Side-chain swaps in a minibinder against a Kingella gp18 domain protein

The starting design is an 80-residue minibinder that lays its beta strands against the cyanophage baseplate Pam3 plug gp18 domain-containing protein from Kingella. All structures and outcomes here are computed predictions, and none has been tested by experiment.

Target sequence, possibly one domain of the protein: MLALTLADANDFVIEAELDGAEYALHFAWNDENSYWALGLENADGVMQFEGLRICPNVDILAGLRYLDVPQGVLFCDGEPDRMAFVDERAQMIYAGADDVFV

Starting binder: DNDEVRIFKSKDGKTAYMLAEKNGVPIFIKWDIEKNSIIVFDEYGEPVKEYSDLSEKELDEVFKKYLGLDYEEIMKVLKQ

Co-folded model of the target and the binder:
């Protein structure tokens, strides 16, 4: 499992290598409705989705695997309020190909 | 083709996560191993059931109910 390193900003992009492929993850705080919106670019810089509300404790990529996205599980552990990532009360976690299946 | 249960554990070994589909509906389970507590989340990330102070037999019942696996199957996976 990989915990993503996030920035202390209302808008930021991180680059992450997930299962050997490079992605850009866009995080934007929606202050009006109090949630983080997620976007994802593939390795060619092509936006696969954007504006997806990050909910805790779900498989965020479920139903999106027809796109060029990582095939593992991306989820948020903890409630993702504005300061939750900075305060380490929530984490964005990726569980990839090396994680256990049954 | 077949549904899989995905099981993974935190680095400190104190939390296990189990993801499955039941009748096409995703289920997310967080197990605090030290406290023997389980929270079951629906497809929207909302807690729909919470268990605390579970015995091994009760854990077995919960895993069978939501995952179709018994306690020994899950522990075999997690002890690797």
């Amino acid at each position: 499992m990989l915990a993503l390193t996030l920035a202390d900003a209302n808008d930021f992009v991180i680059e992450a290598e997930l299962d050997g492929a490079e992605y850009a993850l866009h995080f934007a705080w929606n202050d009006e409705n109090s949630y983080w919106a997620l976007g994802l670019e593939n390795a060619d810089g092509v936006m696969q989705f954007e504006g997806l509300r990050i909910c805790p404790n779900v498989d965020i990529l479920a139903g999106l695997r027809y796109l060029d996205v990582p095939q593992g599980v991306l989820f948020c552990d903890g409630e993702p309020d504005r300061m939750a990532f900075v305060d380490e009360r929530a984490q964005m976690i990726y569980a990839g190909a090396d994680d256990v299946f049954v | 083709d077949n549904d899989e249960v995905r099981i993974f554990k935190s680095k400190d070994g104190k939390t296990a996560y189990m993801l499955a589909e039941k009748n096409g509906v995703p289920i997310f389970i967080k197990w605090d191993i030290e406290k023997n507590s389980i929270i079951v989340f629906d497809e929207y990330g909302e807690p729909v059931k919470e268990y605390s102070d579970l015995s091994e037999k009760e854990l077995d019942e919960v895993f069978k109910k939501y995952l179709g696996l018994d306690y020994e199957e899950i522990m075999k996976v997690l002890k690797q």

Binder F8, Y17 and F28 gather around target F75. F8 also reaches target M1, V73, A95 and D99, while F28 meets the target loop at N57 and V58. Target D77 takes a hydrogen bond from binder Y17 and a salt bridge from binder K30. At the target's tail, V102 pairs with the backbone of binder V5 and rests against binder I7, L69 and V77. Each variant is compared with the baseline, meaning the best design so far.

With E4M, F28M and L69I, computed binding stays about level. Methionine at 28 keeps the ring's contacts with target N57 and F75 but drops V58. Neither M4 nor I69 holds target V102, while binder G45 gains a backbone hydrogen bond to target N57. These small changes may offset one another, and the starting design remains the baseline.

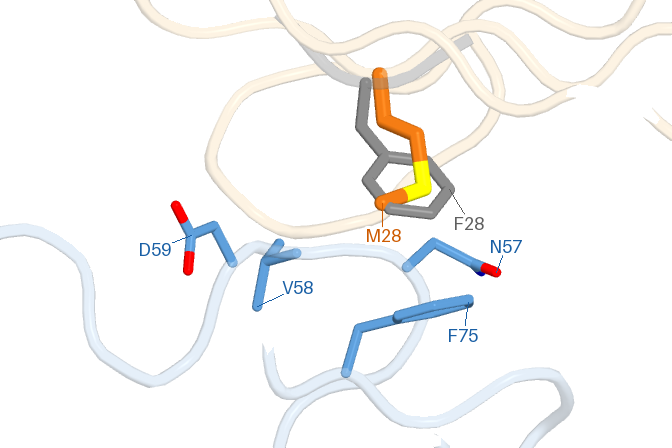
F28M beside target N57, V58, D59 and F75, with the old side chain gray, the new one orange and target residues blue. The close-ups each come from a single predicted structure, whose polar contacts are dashed; a bond that most other predictions lack is treated as absent in the text.

Combining V5I, R6H and G45I sends computed binding sharply down. In the baseline, V5 pairs with target V102, R6 lies on target V73, and G45 grazes the target loop from P56 to V58. The variant cannot be placed reliably, so its contacts are unknown. Isoleucine may crowd the loop, or histidine may lack arginine's reach.

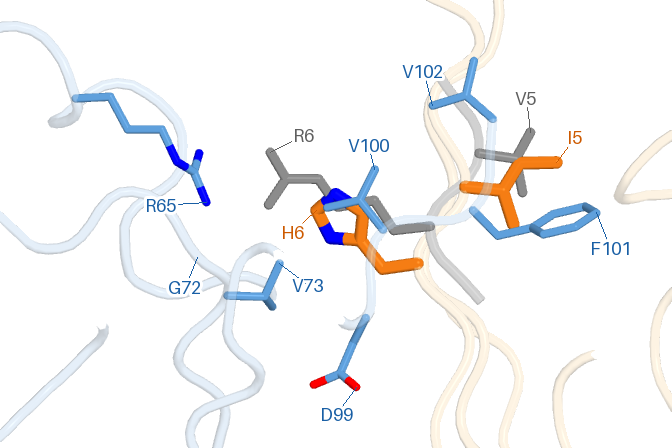
R6H and V5I with target R65, V73 and the tail from D99 to V102.

F28M, E43Q and V77A leave computed binding essentially unchanged. M28 covers target N57, V58 and F75 as phenylalanine does, and position 43 still only brushes target V58. The shorter A77 lets go of target V102, and binder F8 loses target D99. Methionine seems an adequate stand-in for the ring, but the variant is not kept.

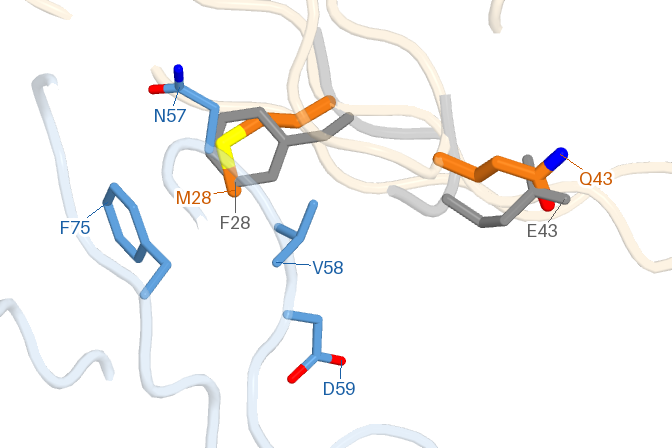
F28M and E43Q near target N57, V58, D59 and F75.

Under Y17I and V77Y, computed binding goes down. Y17 spans target M1, F75 and D77 and hydrogen-bonds to D77, whereas isoleucine reaches only F75. The tyrosine at binder position 77 trades packing against target V102 for a glancing touch on D99. Losing the broad ring at 17 is a plausible cause, though either swap could contribute.

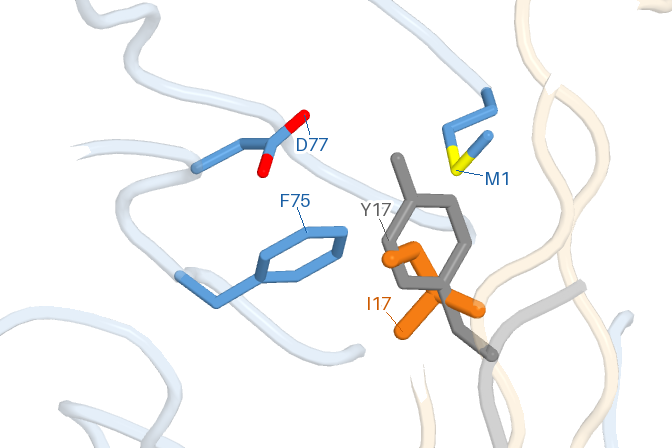
Y17I facing target M1, F75 and D77.

The swaps S10N, F28W and E43M bring computed binding down. Positions 10 and 43 stay marginal, near target M1 and V58 respectively. Tryptophan keeps the contacts of F28 and adds target V73, but binder L19 loses its own hold on V73. The larger ring may therefore displace a neighbor instead of filling empty space.

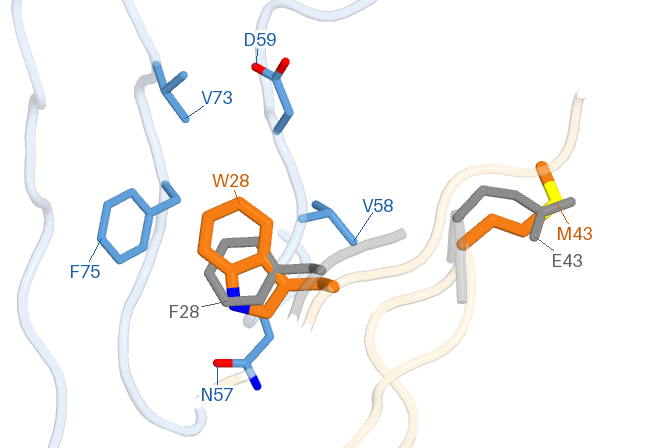
F28W and E43M among target N57, V58, V73 and F75.

F8E paired with Y17R takes computed binding far down. Both original rings lie against target M1 and F75, and without them no dependable bound arrangement emerges. Arginine might look like a partner for target D77, but charged groups are costly to bury, and this largely hydrophobic patch probably cannot repay that cost.

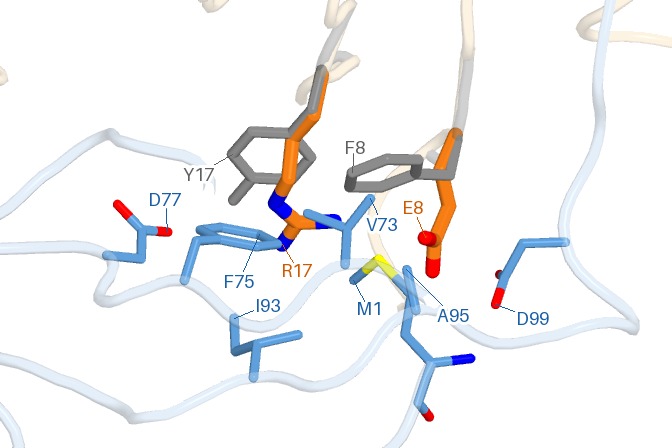
F8E and Y17R laid onto the baseline's pose, with target M1, V73, F75, D77 and A95.

For K9R, F28L and V77E, computed binding goes down. Position 9 skims target M1 either way, and E77 still lies against target V102. The clearest change is at 28, where leucine keeps target N57 but loses V58 and F75. This suggests that the site needs reach as well as hydrophobicity, although the new charge at binder position 77 may also matter.

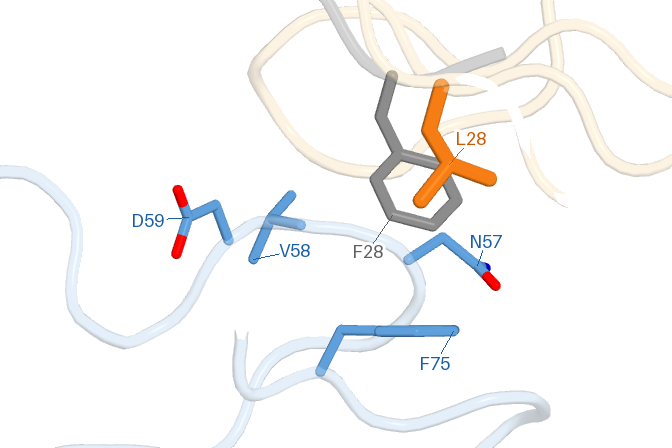
F28L alongside target N57, V58, D59 and F75.

With Y17W and V77A, computed binding goes up. Tryptophan retains packing against target M1, F75 and D77 and extends to I93, though the tyrosine's hydrogen bond is gone. A77 gives up target V102. Since V77A also appears in an earlier neutral variant, the wider ring is the likelier source of the gain, but it is not tested alone. Both swaps enter the baseline.

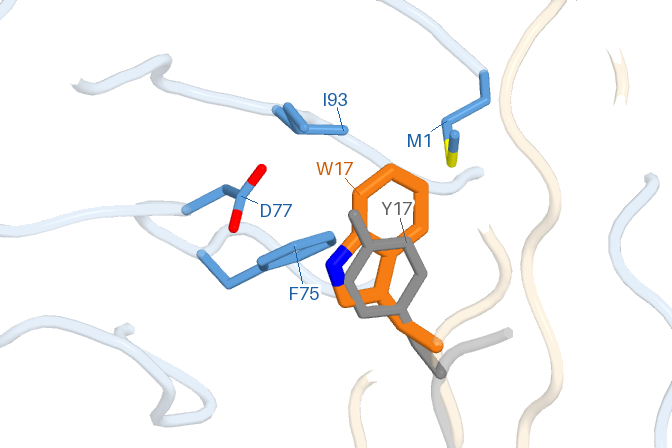
Y17W with target M1, F75, D77 and I93.

Adding L19V, F28M and E43Q moves computed binding up. Valine at 19 keeps target D59 and releases V73. In this baseline F28 meets only target N57 and F75, and methionine adds V58, which position 43 continues to brush. Elsewhere, binder R6 gains packing against target R65, and W17 loses target D77. F28M and E43Q belong to a neutral variant above, so the benefit may depend on V19 or on having W17 present. All three swaps are carried forward.

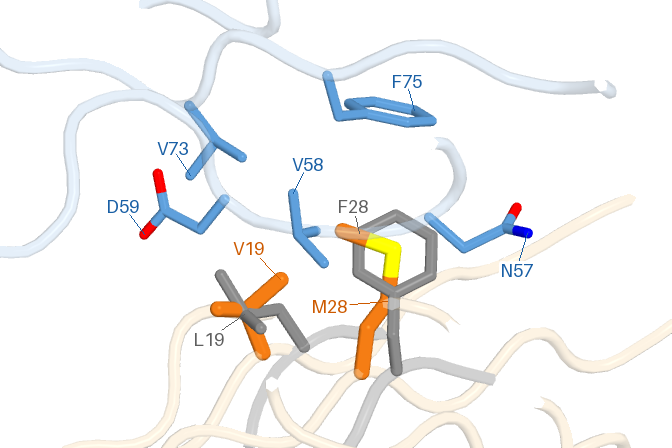
F28M and L19V beside target N57, V58, D59, V73 and F75.

V19Y, G45R and A77E together drive computed binding steeply down. Y19 meets target D59 just as valine does, R45 finds no lasting partner in the loop that glycine grazes, and E77 moves from the edge of target F101 onto V100. Binder W17 regains target D77 and I93, but binder I7 loses its backbone hydrogen bond with target F101, F8 loses target V100, and R6 loses target R65. The bulkier residues may shift the binder and loosen its grip on the tail.

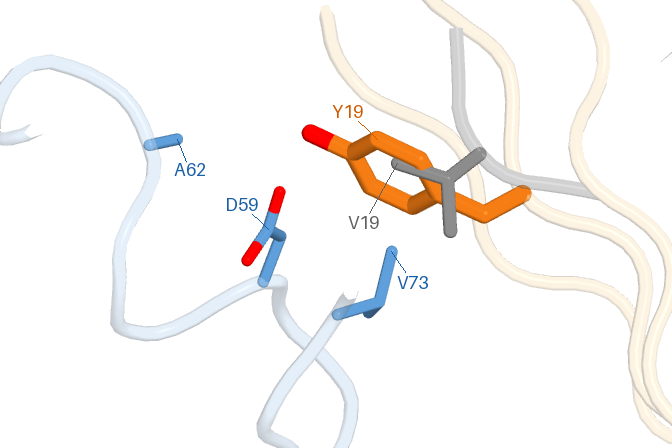
V19Y near target D59, A62 and V73.

The single swap P26Q sends computed binding up. Proline makes no lasting contact, whereas glutamine lies against target V58 and D59 and hydrogen-bonds to the backbone of D59. Binder A77 also settles onto target F101, while R6 loses a hydrogen bond to the backbone of target Q71. Here the gain belongs to one swap, probably because an amide on a flexible arm suits exposed loop backbone. Q26 joins the baseline.

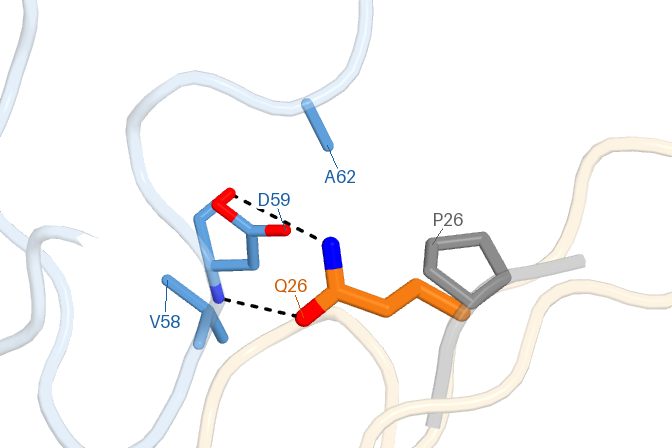
P26Q facing target V58, D59 and A62.

When F8L, S10A and A77G are made together, computed binding goes down. Leucine touches target V73, F75, A95 and V100 just as F8 does, and position 10 stays at the fringe of target M1. Glycine at 77 keeps only a trace of alanine's contact with target F101. The lost methyl group, a less stable helix or a looser fit at 8 could each be responsible.

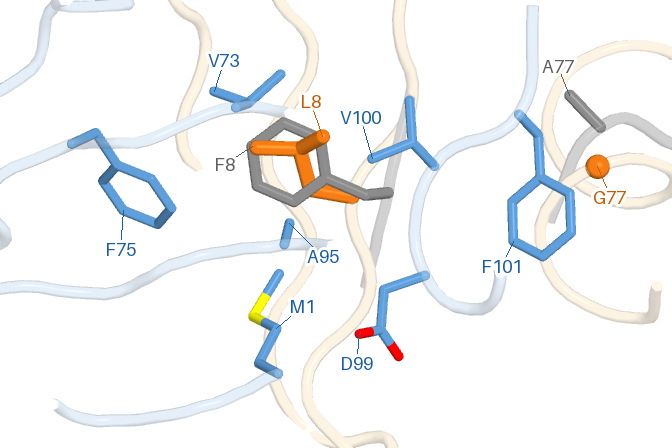
F8L and A77G with target V73, F75, A95, V100 and F101.

E21I, V25I and E61K push computed binding up. None of the original residues has a persistent target contact, and afterward only I21 comes near, lightly touching target A62. The contacts do not explain the gain. All three swaps pass into the baseline.

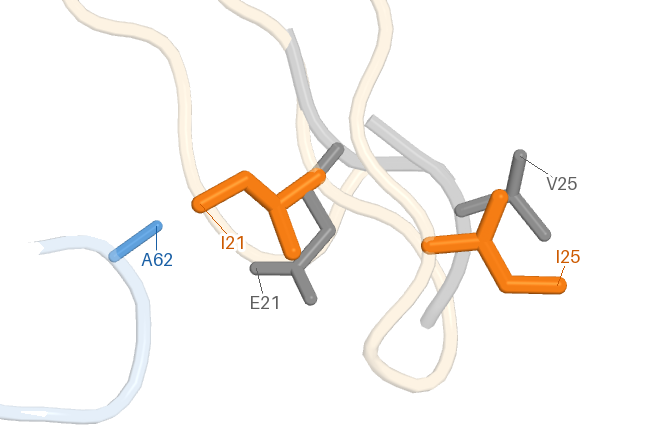
E21I and V25I shown with target A62.

With E4R and R6I, computed binding goes a long way down. Position 4 changes from a negative charge near target R65 to a positive one, which probably repels it. R6 has that same charge conflict, but its long side chain lies against target R65, V73, V100 and V102, whereas isoleucine meets only V73 and F101. Binder F8, V19 and A77 also lose target V100, D59 and F101 respectively, so the disruption spreads beyond the swapped positions.

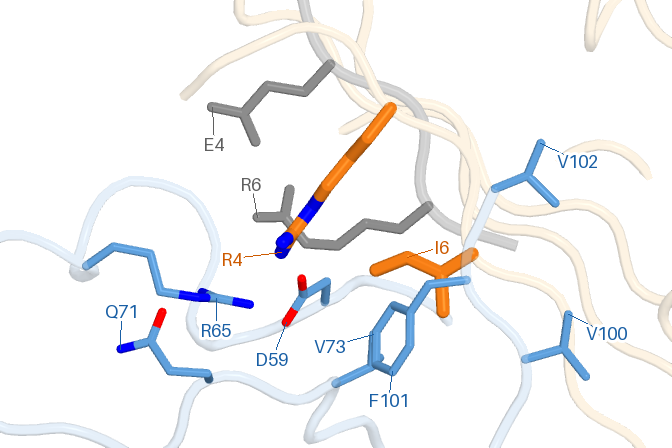
R6I and E4R among target R65, V73, V100, F101 and V102.

The pair K11V and Q26H pulls computed binding sharply down. Position 11 only skims target M1 before and after. Histidine at 26 loses glutamine's packing against target V58 and D59 along with the backbone hydrogen bond, while binder R6 recovers its bond to target Q71. This largely reverses the contact changes of P26Q, suggesting that a stiffer ring cannot place a donor where the amide does.

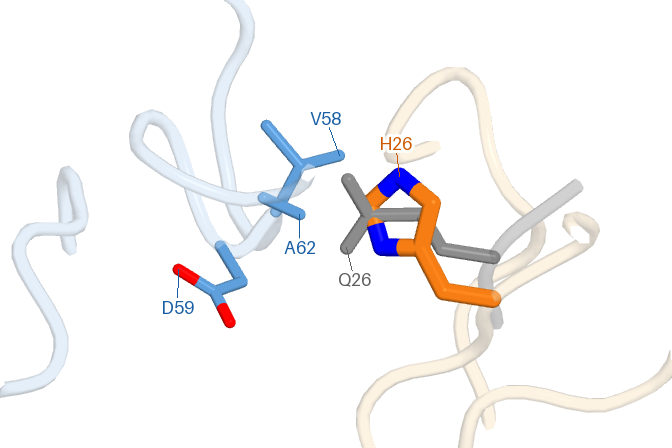
Q26H beside target V58, D59 and A62.

Under W17S, Q26R and G45I, computed binding goes far down. The variant has no trustworthy position on the target, so only the old contacts offer clues. Serine removes the ring covering target M1 and F75, arginine replaces the amide bonded to target D59, and isoleucine adds bulk beside target P56 to V58. Any of these could be damaging.

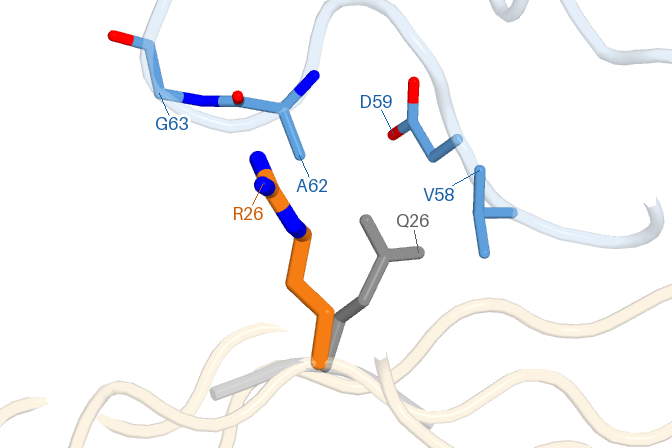
Q26R laid onto the baseline's pose, with target V58, D59, A62 and G63.

The best design overall carries Y17W, L19V, E21I, V25I, P26Q, F28M, E43Q, E61K and V77A, and its computed binding is far above that of the starting design.

Final binder: DNDEVRIFKSKDGKTAWMVAIKNGIQIMIKWDIEKNSIIVFDQYGEPVKEYSDLSEKELDKVFKKYLGLDYEEIMKALKQ

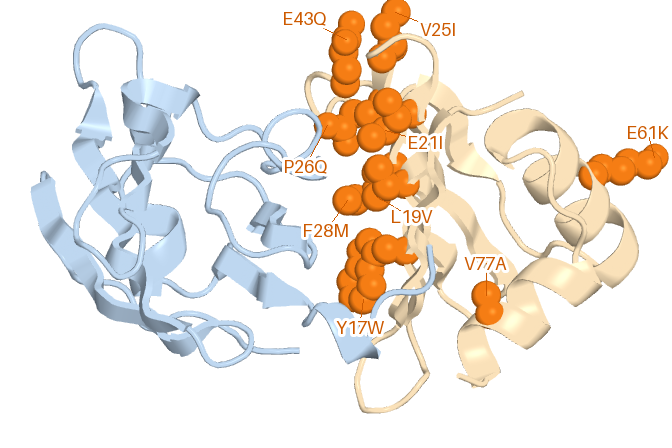
The whole final complex, with the target pale blue, the binder pale orange and side chains that differ from the start as orange spheres.

The predictions favor a binder that covers the hydrophobic surface around target F75 with phenylalanine at 8, a broad aromatic such as tryptophan at 17, and methionine or phenylalanine at 28. Along the target loop from N57 to D59, they favor glutamine at binder position 26, the only gain traced to a single swap, with a compact valine at 19. The target's tail is held by the long side chain of binder R6, a backbone hydrogen bond from binder I7 to target F101, and binder A77 and Q80 against that same ring. Binder K30 keeps its salt bridge to target D77, and binder F41 stays on target N57, though neither is varied.

The swaps to avoid are less certain, because each comes in combination with others. The predictions disfavor variants with charged or smaller side chains at binder positions 8 and 17, leucine or tryptophan at 28, histidine or arginine at 26, or tyrosine at 19. They also disfavor those that replace R6, put bulk in place of G45, or bring another positive charge toward target R65.